# Fitting an antibody to a greasy, acid-rimmed site on a NifU family protein

This site, on a NifU family protein from Trebonia, poses a mixed chemical problem. Two helices present hydrophobic side chains, while aspartates, glutamates and a cysteine-bearing loop lie alongside. A binder has to cover the grease without leaving nearby carboxylates and backbone groups short of partners.

The target sequence, possibly a single domain of the protein: MQDIASMLAADGYNLAVEELGHRVALTVSPGPEACEDCLVPKDVFRGIAAHQLGIEGDLIDITYPADLPGYQGSTH

The starting antibody Fv: VH: QVQLVQSGAEVKKPGASVKVSCKASGYTSTNLYMHWVRQAPGQGLEWMGEIRIRRGTTNYNEKFNTRVTMTRDTSTSTVYMELSSLRSEDTAVYYCVLALGAFGRRDRIYWGQGTTVTVSS VL: DIQLTQSPSFLSASVGDRVTITCSASTSVLFFEWYQQKPGKAPKLLIYTASYLASGVPSRFSGSGSGTEFTLTISSLQPEDFATYYCHQSSLSSSTFGQGTKLEIK

In silico complex, binder last:
């Protein structure tokens, strides 16, 4: 997950990873320099994360900036 | 529409330098990377390096690190790749390639038309 | 330092054939793409992130694989598919192309 976190940071996003029993919660939040049109679709991110974590994608909960309260960004 | 237009063909002698330009237009993203990829006649594709357009920071393939310099001019939306101490094996087509972000939209990659550089005695 | 090895390097096939090209990486890769290149043209993105079809690419193209082993499949070869195909990987610090697979008409 660190390579993914580093690449997201280069695009202006913070990645938070939380283990919740058998599940993993991934939260992508925007920083001041966030590239609004730089995020892959959630299903693509889930596939990449599942491979890196070695777990089923169904066990991964993903929060993107558009899911966060008060987010004001391009929806595309 | 995103468009990448590269400078024209160059003929150089060994030991000279070449500077290829790539002008980008039609994009709205603020986190763009320009990559350079070359292809010698009858050969495959070879990544040379990248420049993050906003900050001007570069990352070069180790093979070229002592000879390549990438710069940008944000006022004209142009990126430059300079290759010094040219050899005959540097004869190739040089492509600029625009990508959105490091993690980015992997489906949004744009290629320039290519610039032929010929190095001969 | 990641090596990508394509197999086969040359392939002769007929229109209508099912064609499979493989690419092996020396270590696990993060992002993986397939490109098509015709003579005198820049490469064209076919598949991104191993299995996602790029815009405007016909559905007869598909990609699969993860980690170190990746496959490009053309389900029913068309005359316009004769080209050279390259696999590609990238990460924050590196970008590597495979050596290419030239697909020729039989």
């Amino acid at each position: 997950m660190q390579d993914i976190a580093s690449m997201l940071a280069a695009d202006g996003y913070n990645l938070a990873v939380e283990e919740l029993g058998h599940r993993v919660a991934l939260t992508v939040s925007p920083g001041p320099e966030a590239c609004e049109d730089c995020l892959v679709p959630k299903d693509v991110f889930r596939g990449i994360a599942a491979h890196q974590l070695g777990i089923e994608g169904d066990l991964i909960d993903i929060t993107y900036p558009a899911d966060l309260p008060g987010y004001q960004g391009s929806t595309h | 529409q995103v468009q990448l237009v590269q400078s024209g063909a160059e003929v150089k002698k060994p030991g000279a330098s070449v500077k290829v330009s790539c002008k980008a237009s039609g994009y709205t993203s603020t986190n763009l990377y320009m990559h350079w990829v070359r292809q010698a006649p009858g050969q495959g594709l070879e990544w040379m390096g990248e420049i993050r357009i906003r900050r001007g920071t570069t990352n070069y393939n180790e093979k070229f690190n002592t000879r390549v310099t990438m710069t940008r001019d944000t006022s004209t939306s142009t990126v430059y790749m300079e290759l010094s101490s040219l050899r005959s094996e540097d004869t190739a087509v040089y492509y600029c390639v625009l990508a959105l972000g490091a993690f980015g939209r992997r489906d949004r990659i744009y290629w320039g038309q290519g610039t032929t550089v010929t190095v001969s005695s | 330092d990641i090596q990508l090895t394509q197999s086969p390097s040359f392939l002769s096939a007929s229109v209508g054939d099912r064609v499979t090209i493989t690419c092996s990486a020396s270590t696990s890769v993060l992002f993986f793409e397939w490109y098509q290149q015709k003579p005198g043209k820049a490469p064209k993105l076919l598949i991104y992130t191993a299995s996602y079809l790029a815009s405007g690419v016909p559905s007869r193209f598909s990609g699969s694989g993860s980690g170190t082993e990746f496959t490009l499949t053309i389900s029913s070869l068309q005359p316009e598919d004769f080209a050279t195909y390259y696999c590609h990987q990238s990460s924050l610090s590196s970008s590597t192309f495979g050596q290419g697979t030239k697909l020729e008409i039989k």

Numbering runs sequentially along each chain rather than by an antibody scheme. Binder residues are marked VH or VL, and unmarked residues belong to the target. All structures and binding changes here come from computation, with nothing measured at the bench.

At the start, VH F103 in CDR-H3 lies among I4, M7, L8, V40, F45 and I48, while the CDR-H3 backbone hydrogen-bonds to D11 and C38. VL covers the neighbouring helical surface, and CDR-H1 and CDR-H2 reach A10, D11 and the loop from E33 to D37.

## The hydrophobic patch and its rim

The first candidate pairs VH R55Q with VH F103L, with no real predicted effect on binding. The glutamine gives up CDR-H2's salt bridge to E33. The leucine keeps M7, L8 and F45 but loses I4, V40 and I48. The contacts do not explain why these losses cost so little, and the starting design remains the running best.

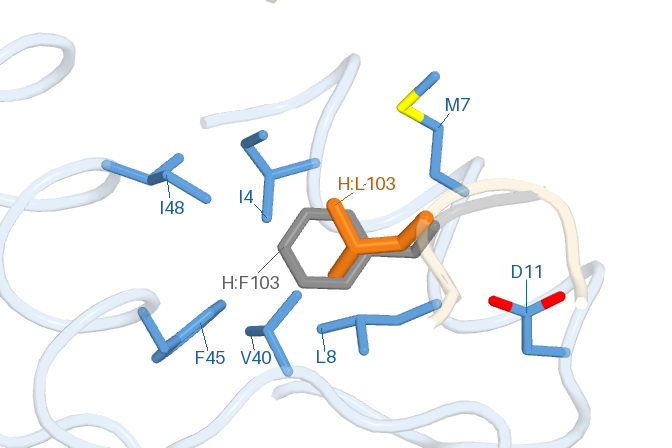
VH F103L among target I4, M7, L8, D11, V40, F45 and I48, with the old side chain gray, the new one orange and target residues blue. Throughout, dashed lines are the polar contacts of just the one model drawn; only those that persist from model to model count as bonds in the text.

VH S29H against the running best is a predicted tie. The CDR-H1 serine hydrogen-bonds to D37, and histidine keeps that bond while also leaning on the aspartate. The extra surface apparently adds little, so the serine stays.

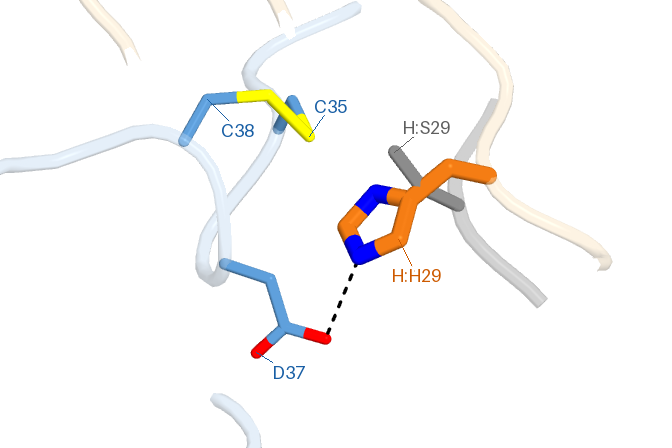
VH S29H beside target C35, D37 and C38.

Carrying VL S28D and VL L30I, the binder is expected to attach more firmly. In CDR-L1, the serine has no lasting target contact, whereas the aspartate just reaches H51. The isoleucine keeps M7 and trades I4 for D3. Elsewhere VL F31 gains V40 and VH L100 gains C38, although VH G104 loses its backbone bond to D11. A snugger seating may be responsible, but neither mutation can be credited alone. Both enter the running best.

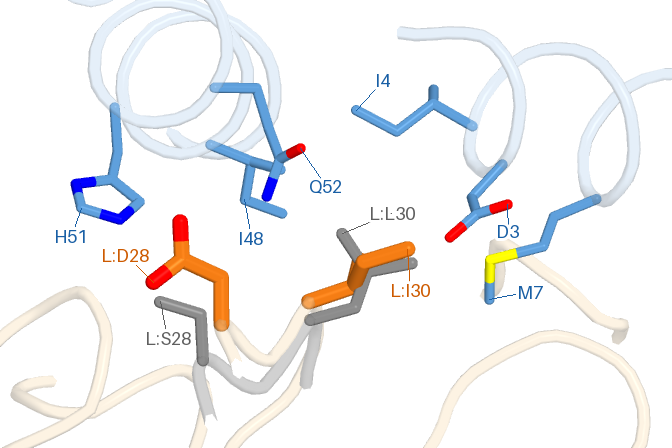
VL S28D and VL L30I with target D3, I4, M7, I48, H51 and Q52.

Given VH F103W and VL S91R, the model expects essentially unaltered binding. Tryptophan retains the phenylalanine's contacts and adds L39. In CDR-L3, where serine only grazes M7, arginine lies against it and forms a salt bridge with D3, while VL L92 loses M7. The added contacts bring no net gain, perhaps because one mutation offsets the other. Neither is kept.

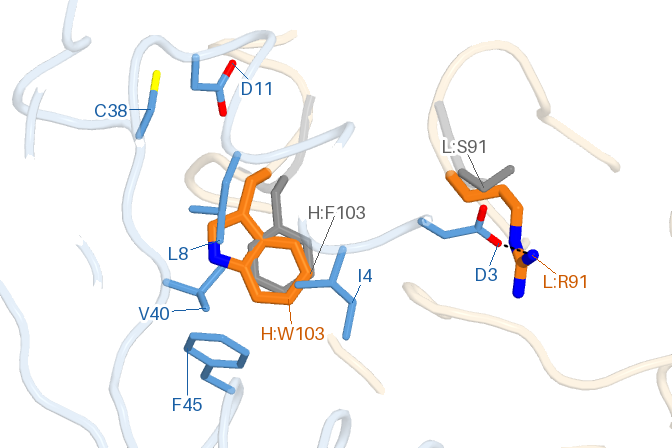
VH F103W and VL S91R with target D3, I4, L8, D11, C38, V40 and F45.

With VH F103P and VH R106K, predicted affinity falls sharply. The complex cannot be placed reliably, so there are no new contacts to read. VH R106 only brushes M7 in the running best, which makes proline the likelier culprit: it removes the aromatic ring and the backbone NH that can donate to D11. That remains an inference, and both are discarded.

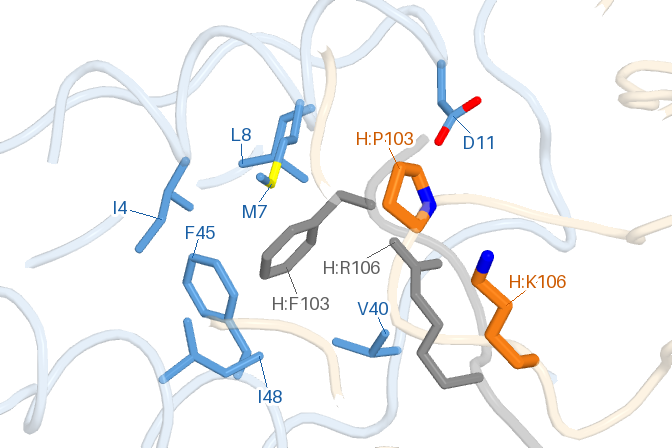
VH F103P and VH R106K with target I4, M7, L8, D11, V40, F45 and I48.

## Around D37, D3 and E33

VH T28W has no appreciable effect on modelled binding. This CDR-H1 threonine sits at the limit of contact with D37, and the tryptophan finds no stable partner on the target. A large ring seems of little use here, and it is not kept.

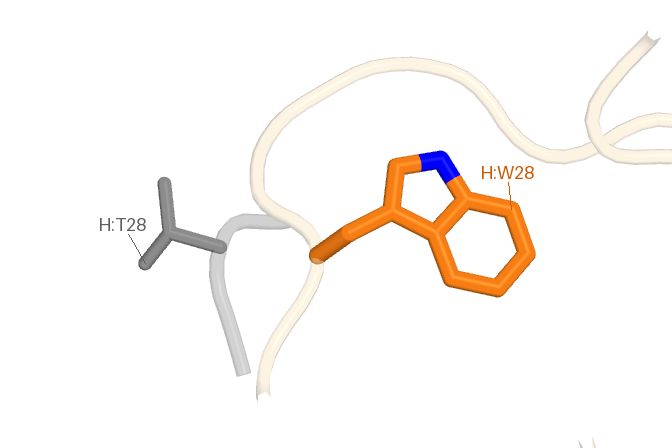
VH T28W, with the old binder laid onto the new pose and no target residue close enough to draw.

Set VL S91K against the running best, and the predicted advantage goes to the variant. Where serine skims M7, lysine runs along D3 and M7 and makes a salt bridge with D3, though VL L92 loses its M7 contact. Lysine plausibly suits the spot by offering methylenes to the methionine and a charge to the aspartate. Arginine made a similar bridge without a gain, but it came with VH F103W, so the comparison is not clean. VL K91 joins the running best.

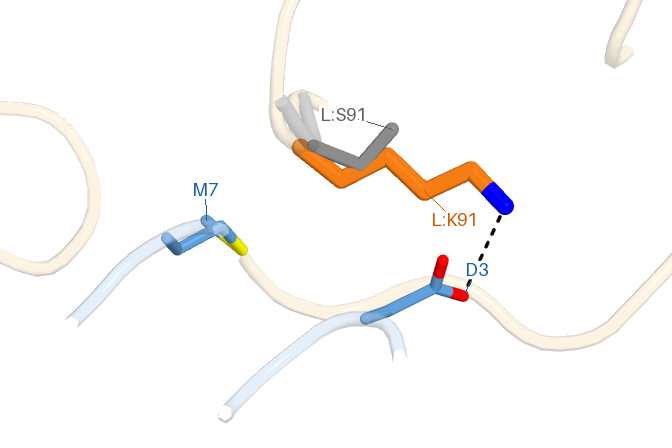
VL S91K next to target D3 and M7.

Carrying VH R55Y, the binder should attach with about equal firmness, by the model's estimate. Tyrosine replaces the salt bridge to E33 with a hydrogen bond. As with the earlier glutamine, this suggests that a positive charge is dispensable at this position. The arginine stays.

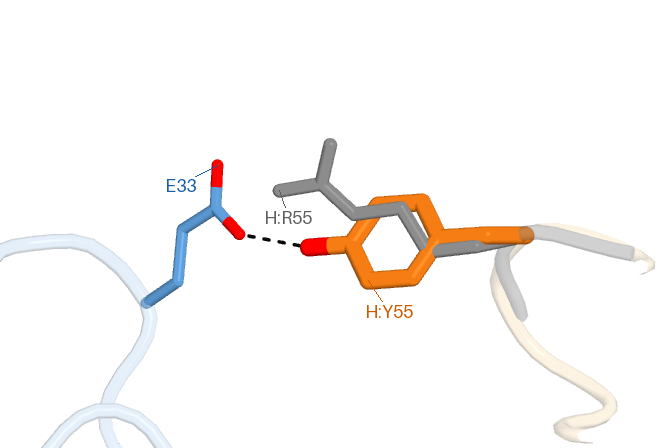
VH R55Y and target E33.

## The helical face

Given VH R54M and VH F103Y, the model expects greatly diminished binding. VH R54 in CDR-H2 forms a salt bridge with E33 in the running best, and methionine makes no lasting contact. Tyrosine keeps most of the hydrophobic patch but loses I48, while VH A102 slips off M7 and VL F31 off V40. The lost charge pair, a hydroxyl in greasy surroundings, or both could be responsible. Neither mutation is retained.

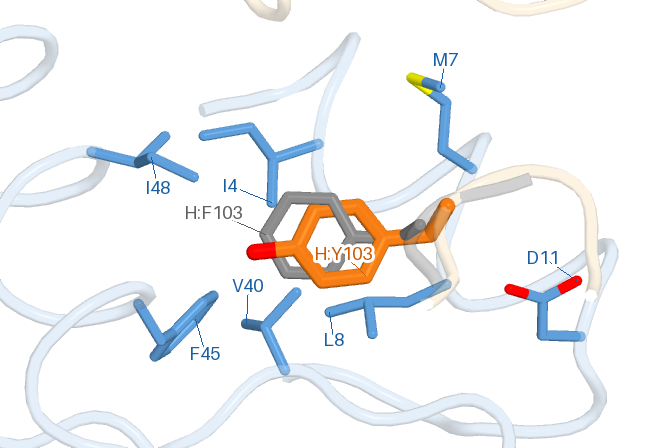
VH F103Y among target I4, M7, L8, D11, V40, F45 and I48.

With VL T49I, computed affinity falls. Threonine and isoleucine both rest against V44 from CDR-L2, so the contacts offer no explanation. A greasier side chain is not automatically better beside a hydrophobic residue, and the threonine stays.

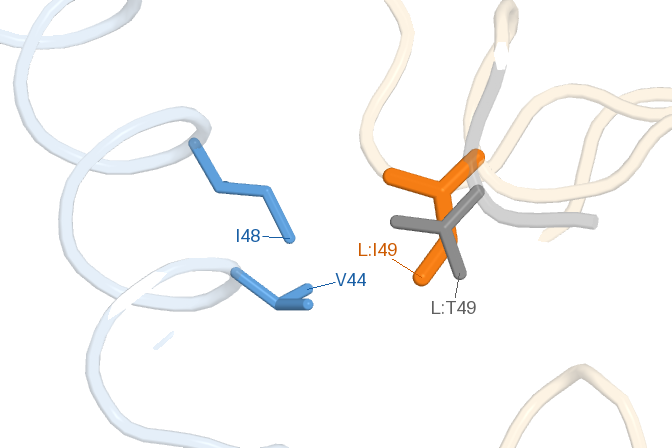
VL T49I facing target V44 and I48.

VH R52Q with VH F103Q is predicted to be unfavorable. In CDR-H2, arginine hydrogen-bonds to the backbone of A10, which the shorter glutamine hardly reaches. VH Q103 hydrogen-bonds to D11 and still meets M7 and L8, but abandons I4, V40, F45 and I48. A polar amide is probably a poor filling for this patch, although the lost A10 bond may contribute. The running best is unchanged.

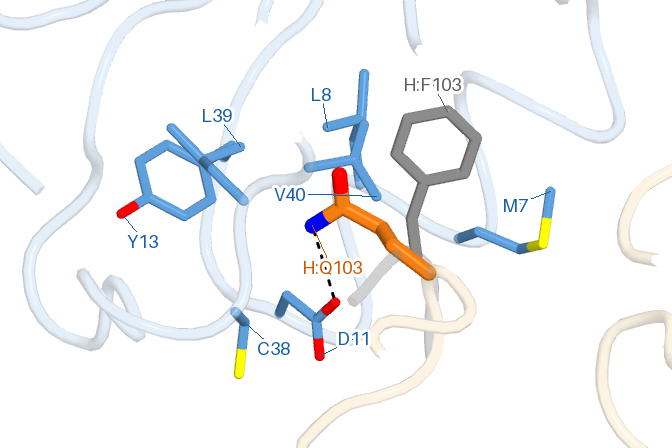
VH F103Q with target M7, L8, D11, Y13, C38, L39 and V40.

## The cysteine loop and neighbouring helices

Comparing VH S29A plus VH A99Q with the running best, the model gives the advantage to the variant. Alanine surrenders the hydrogen bond to D37 and lightly touches C35 through C38. VH 99, in CDR-H3, holds no lasting target contact as either residue. Further along, VH F103 and VH G104 gain backbone-to-backbone hydrogen bonds with V40 and C38 respectively, and VH R105 meets P41, while VH L100 leaves C38. The benefit may therefore be indirect, through better alignment of CDR-H3 with the target loop. The two mutations go forward together, their shares unresolved.

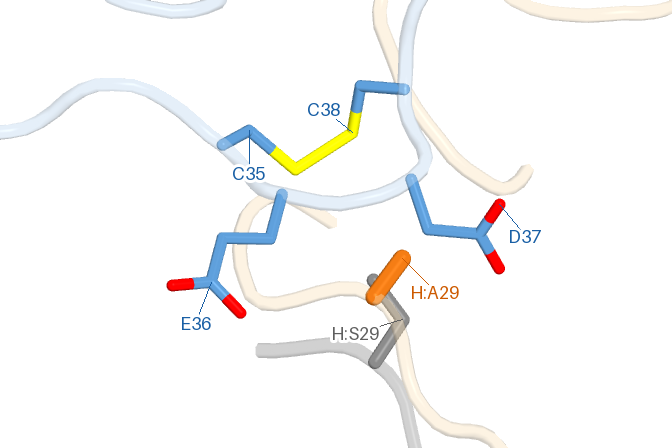
VH S29A against target C35, E36, D37 and C38.

Carrying VH R55N and VL L92W, the binder is predicted to attach less firmly. Asparagine loses E33, while the CDR-L3 tryptophan adds A10 to the leucine's contacts with S6 and M7. The recently gained backbone bonds to V40 and C38 disappear, as does the P41 contact. Since other changes at VH 55 were tolerated, the bulky ring may be shifting the fit, though this pair cannot establish that. Both are dropped.

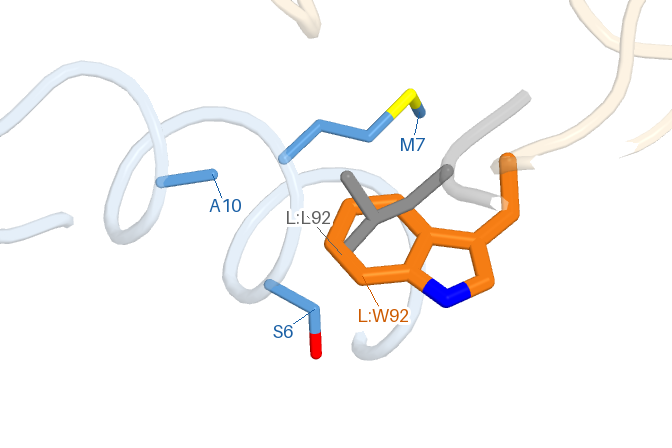
VL L92W over target S6, M7 and A10.

Given VH A29Y and VH Y33Q, the model expects diminished binding. The new tyrosine leans on D37 in place of alanine's light touch along the loop, and the CDR-H1 glutamine loses a marginal contact with A10. VH N31 loses its hydrogen bond to A10, and VH F103 and VH G104 again lose their backbone bonds to the loop. Histidine was tolerated at VH 29 earlier, so bulk alone is a doubtful explanation. Neither mutation is kept.

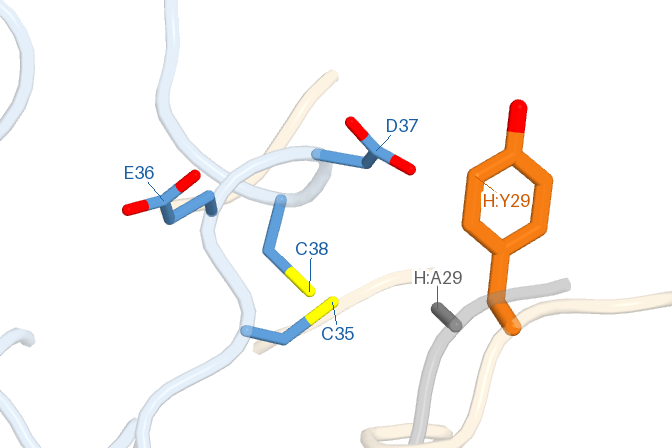
VH A29Y beside target C35, E36, D37 and C38.

With VH R55K and VH F103L, predicted affinity drops steeply. Lysine scarcely reaches E33, and leucine loses I48 and V40, including the backbone bond to the latter. VL F31 also leaves V40, and VL D28 loses a hydrogen bond to H51. The same leucine was tolerated in the starting design alongside VH R55Q, so its cost may depend on the surrounding interface. The running best stands.

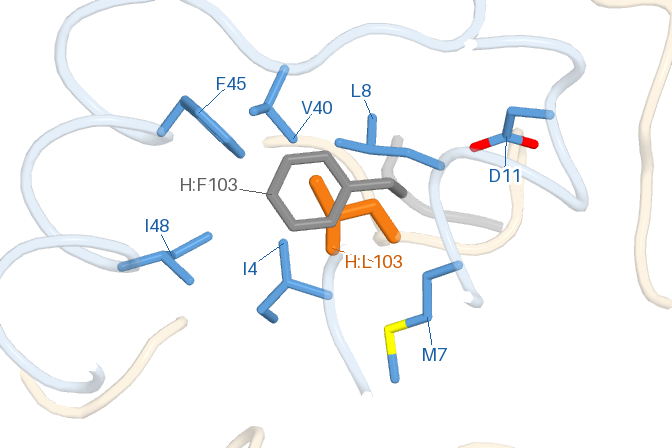
VH F103L among target I4, M7, L8, D11, V40, F45 and I48.

VH F103R with VL T49S is strongly unfavorable in the prediction, and no trustworthy arrangement of the complex emerges. Arginine would put a charge into the hydrophobic patch, and serine would remove a methyl group beside V44. The first looks more damaging, but the two are not separated, and both are rejected.

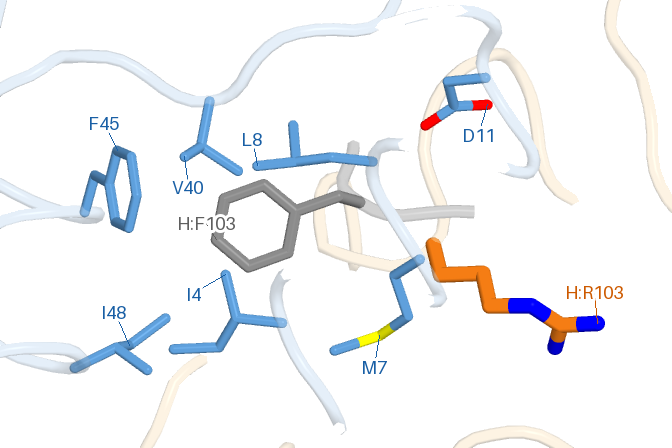
VH F103R, with the variant laid onto the earlier design's pose, among target I4, M7, L8, D11, V40, F45 and I48.

## The resulting complex

The best design overall carries VH S29A and A99Q with VL S28D, L30I and S91K. It is predicted to bind far better than the starting design, with moderate confidence in the modelled interface.

Its sequences: VH: QVQLVQSGAEVKKPGASVKVSCKASGYTATNLYMHWVRQAPGQGLEWMGEIRIRRGTTNYNEKFNTRVTMTRDTSTSTVYMELSSLRSEDTAVYYCVLQLGAFGRRDRIYWGQGTTVTVSS VL: DIQLTQSPSFLSASVGDRVTITCSASTDVIFFEWYQQKPGKAPKLLIYTASYLASGVPSRFSGSGSGTEFTLTISSLQPEDFATYYCHQSKLSSSTFGQGTKLEIK

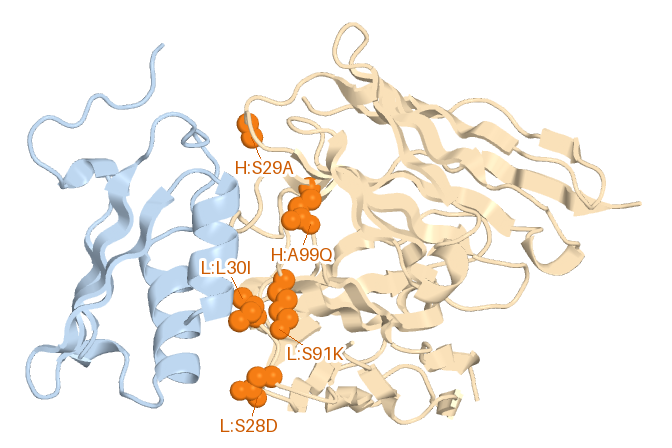
The whole final complex, target pale blue and binder pale orange, with side chains that differ from the start as orange spheres.

## What this target wants

The predictions favor a nonpolar aromatic at VH 103, filling the patch of I4, M7, L8, V40, F45 and I48. Phenylalanine serves, and tryptophan appears tolerated. Around it, they favor a CDR-H3 backbone that can hydrogen-bond to D11, C38 and V40, an arrangement seen with alanine at VH 29 and glutamine at VH 99.

On the VL side, the clearest preference is lysine at 91, reaching past M7 to D3. Aspartate at VL 28, near H51, and isoleucine at VL 30, against M7 and I48, are favored as a pair. VL F31 and VL L92 extend the hydrophobic cover, and threonine is preferred to isoleucine at VL 49. VH N31, R52 and R54 supply polar contacts to A10, D11 and E33 and are sensible to retain, while VH 55 can do without its charge.

The predictions argue against proline, polar or charged side chains at VH 103, and leucine there is unreliable, although all were tried alongside other mutations. They also give no reason to add bulky rings at the rim, particularly when the backbone pairing with the target loop is lost in exchange.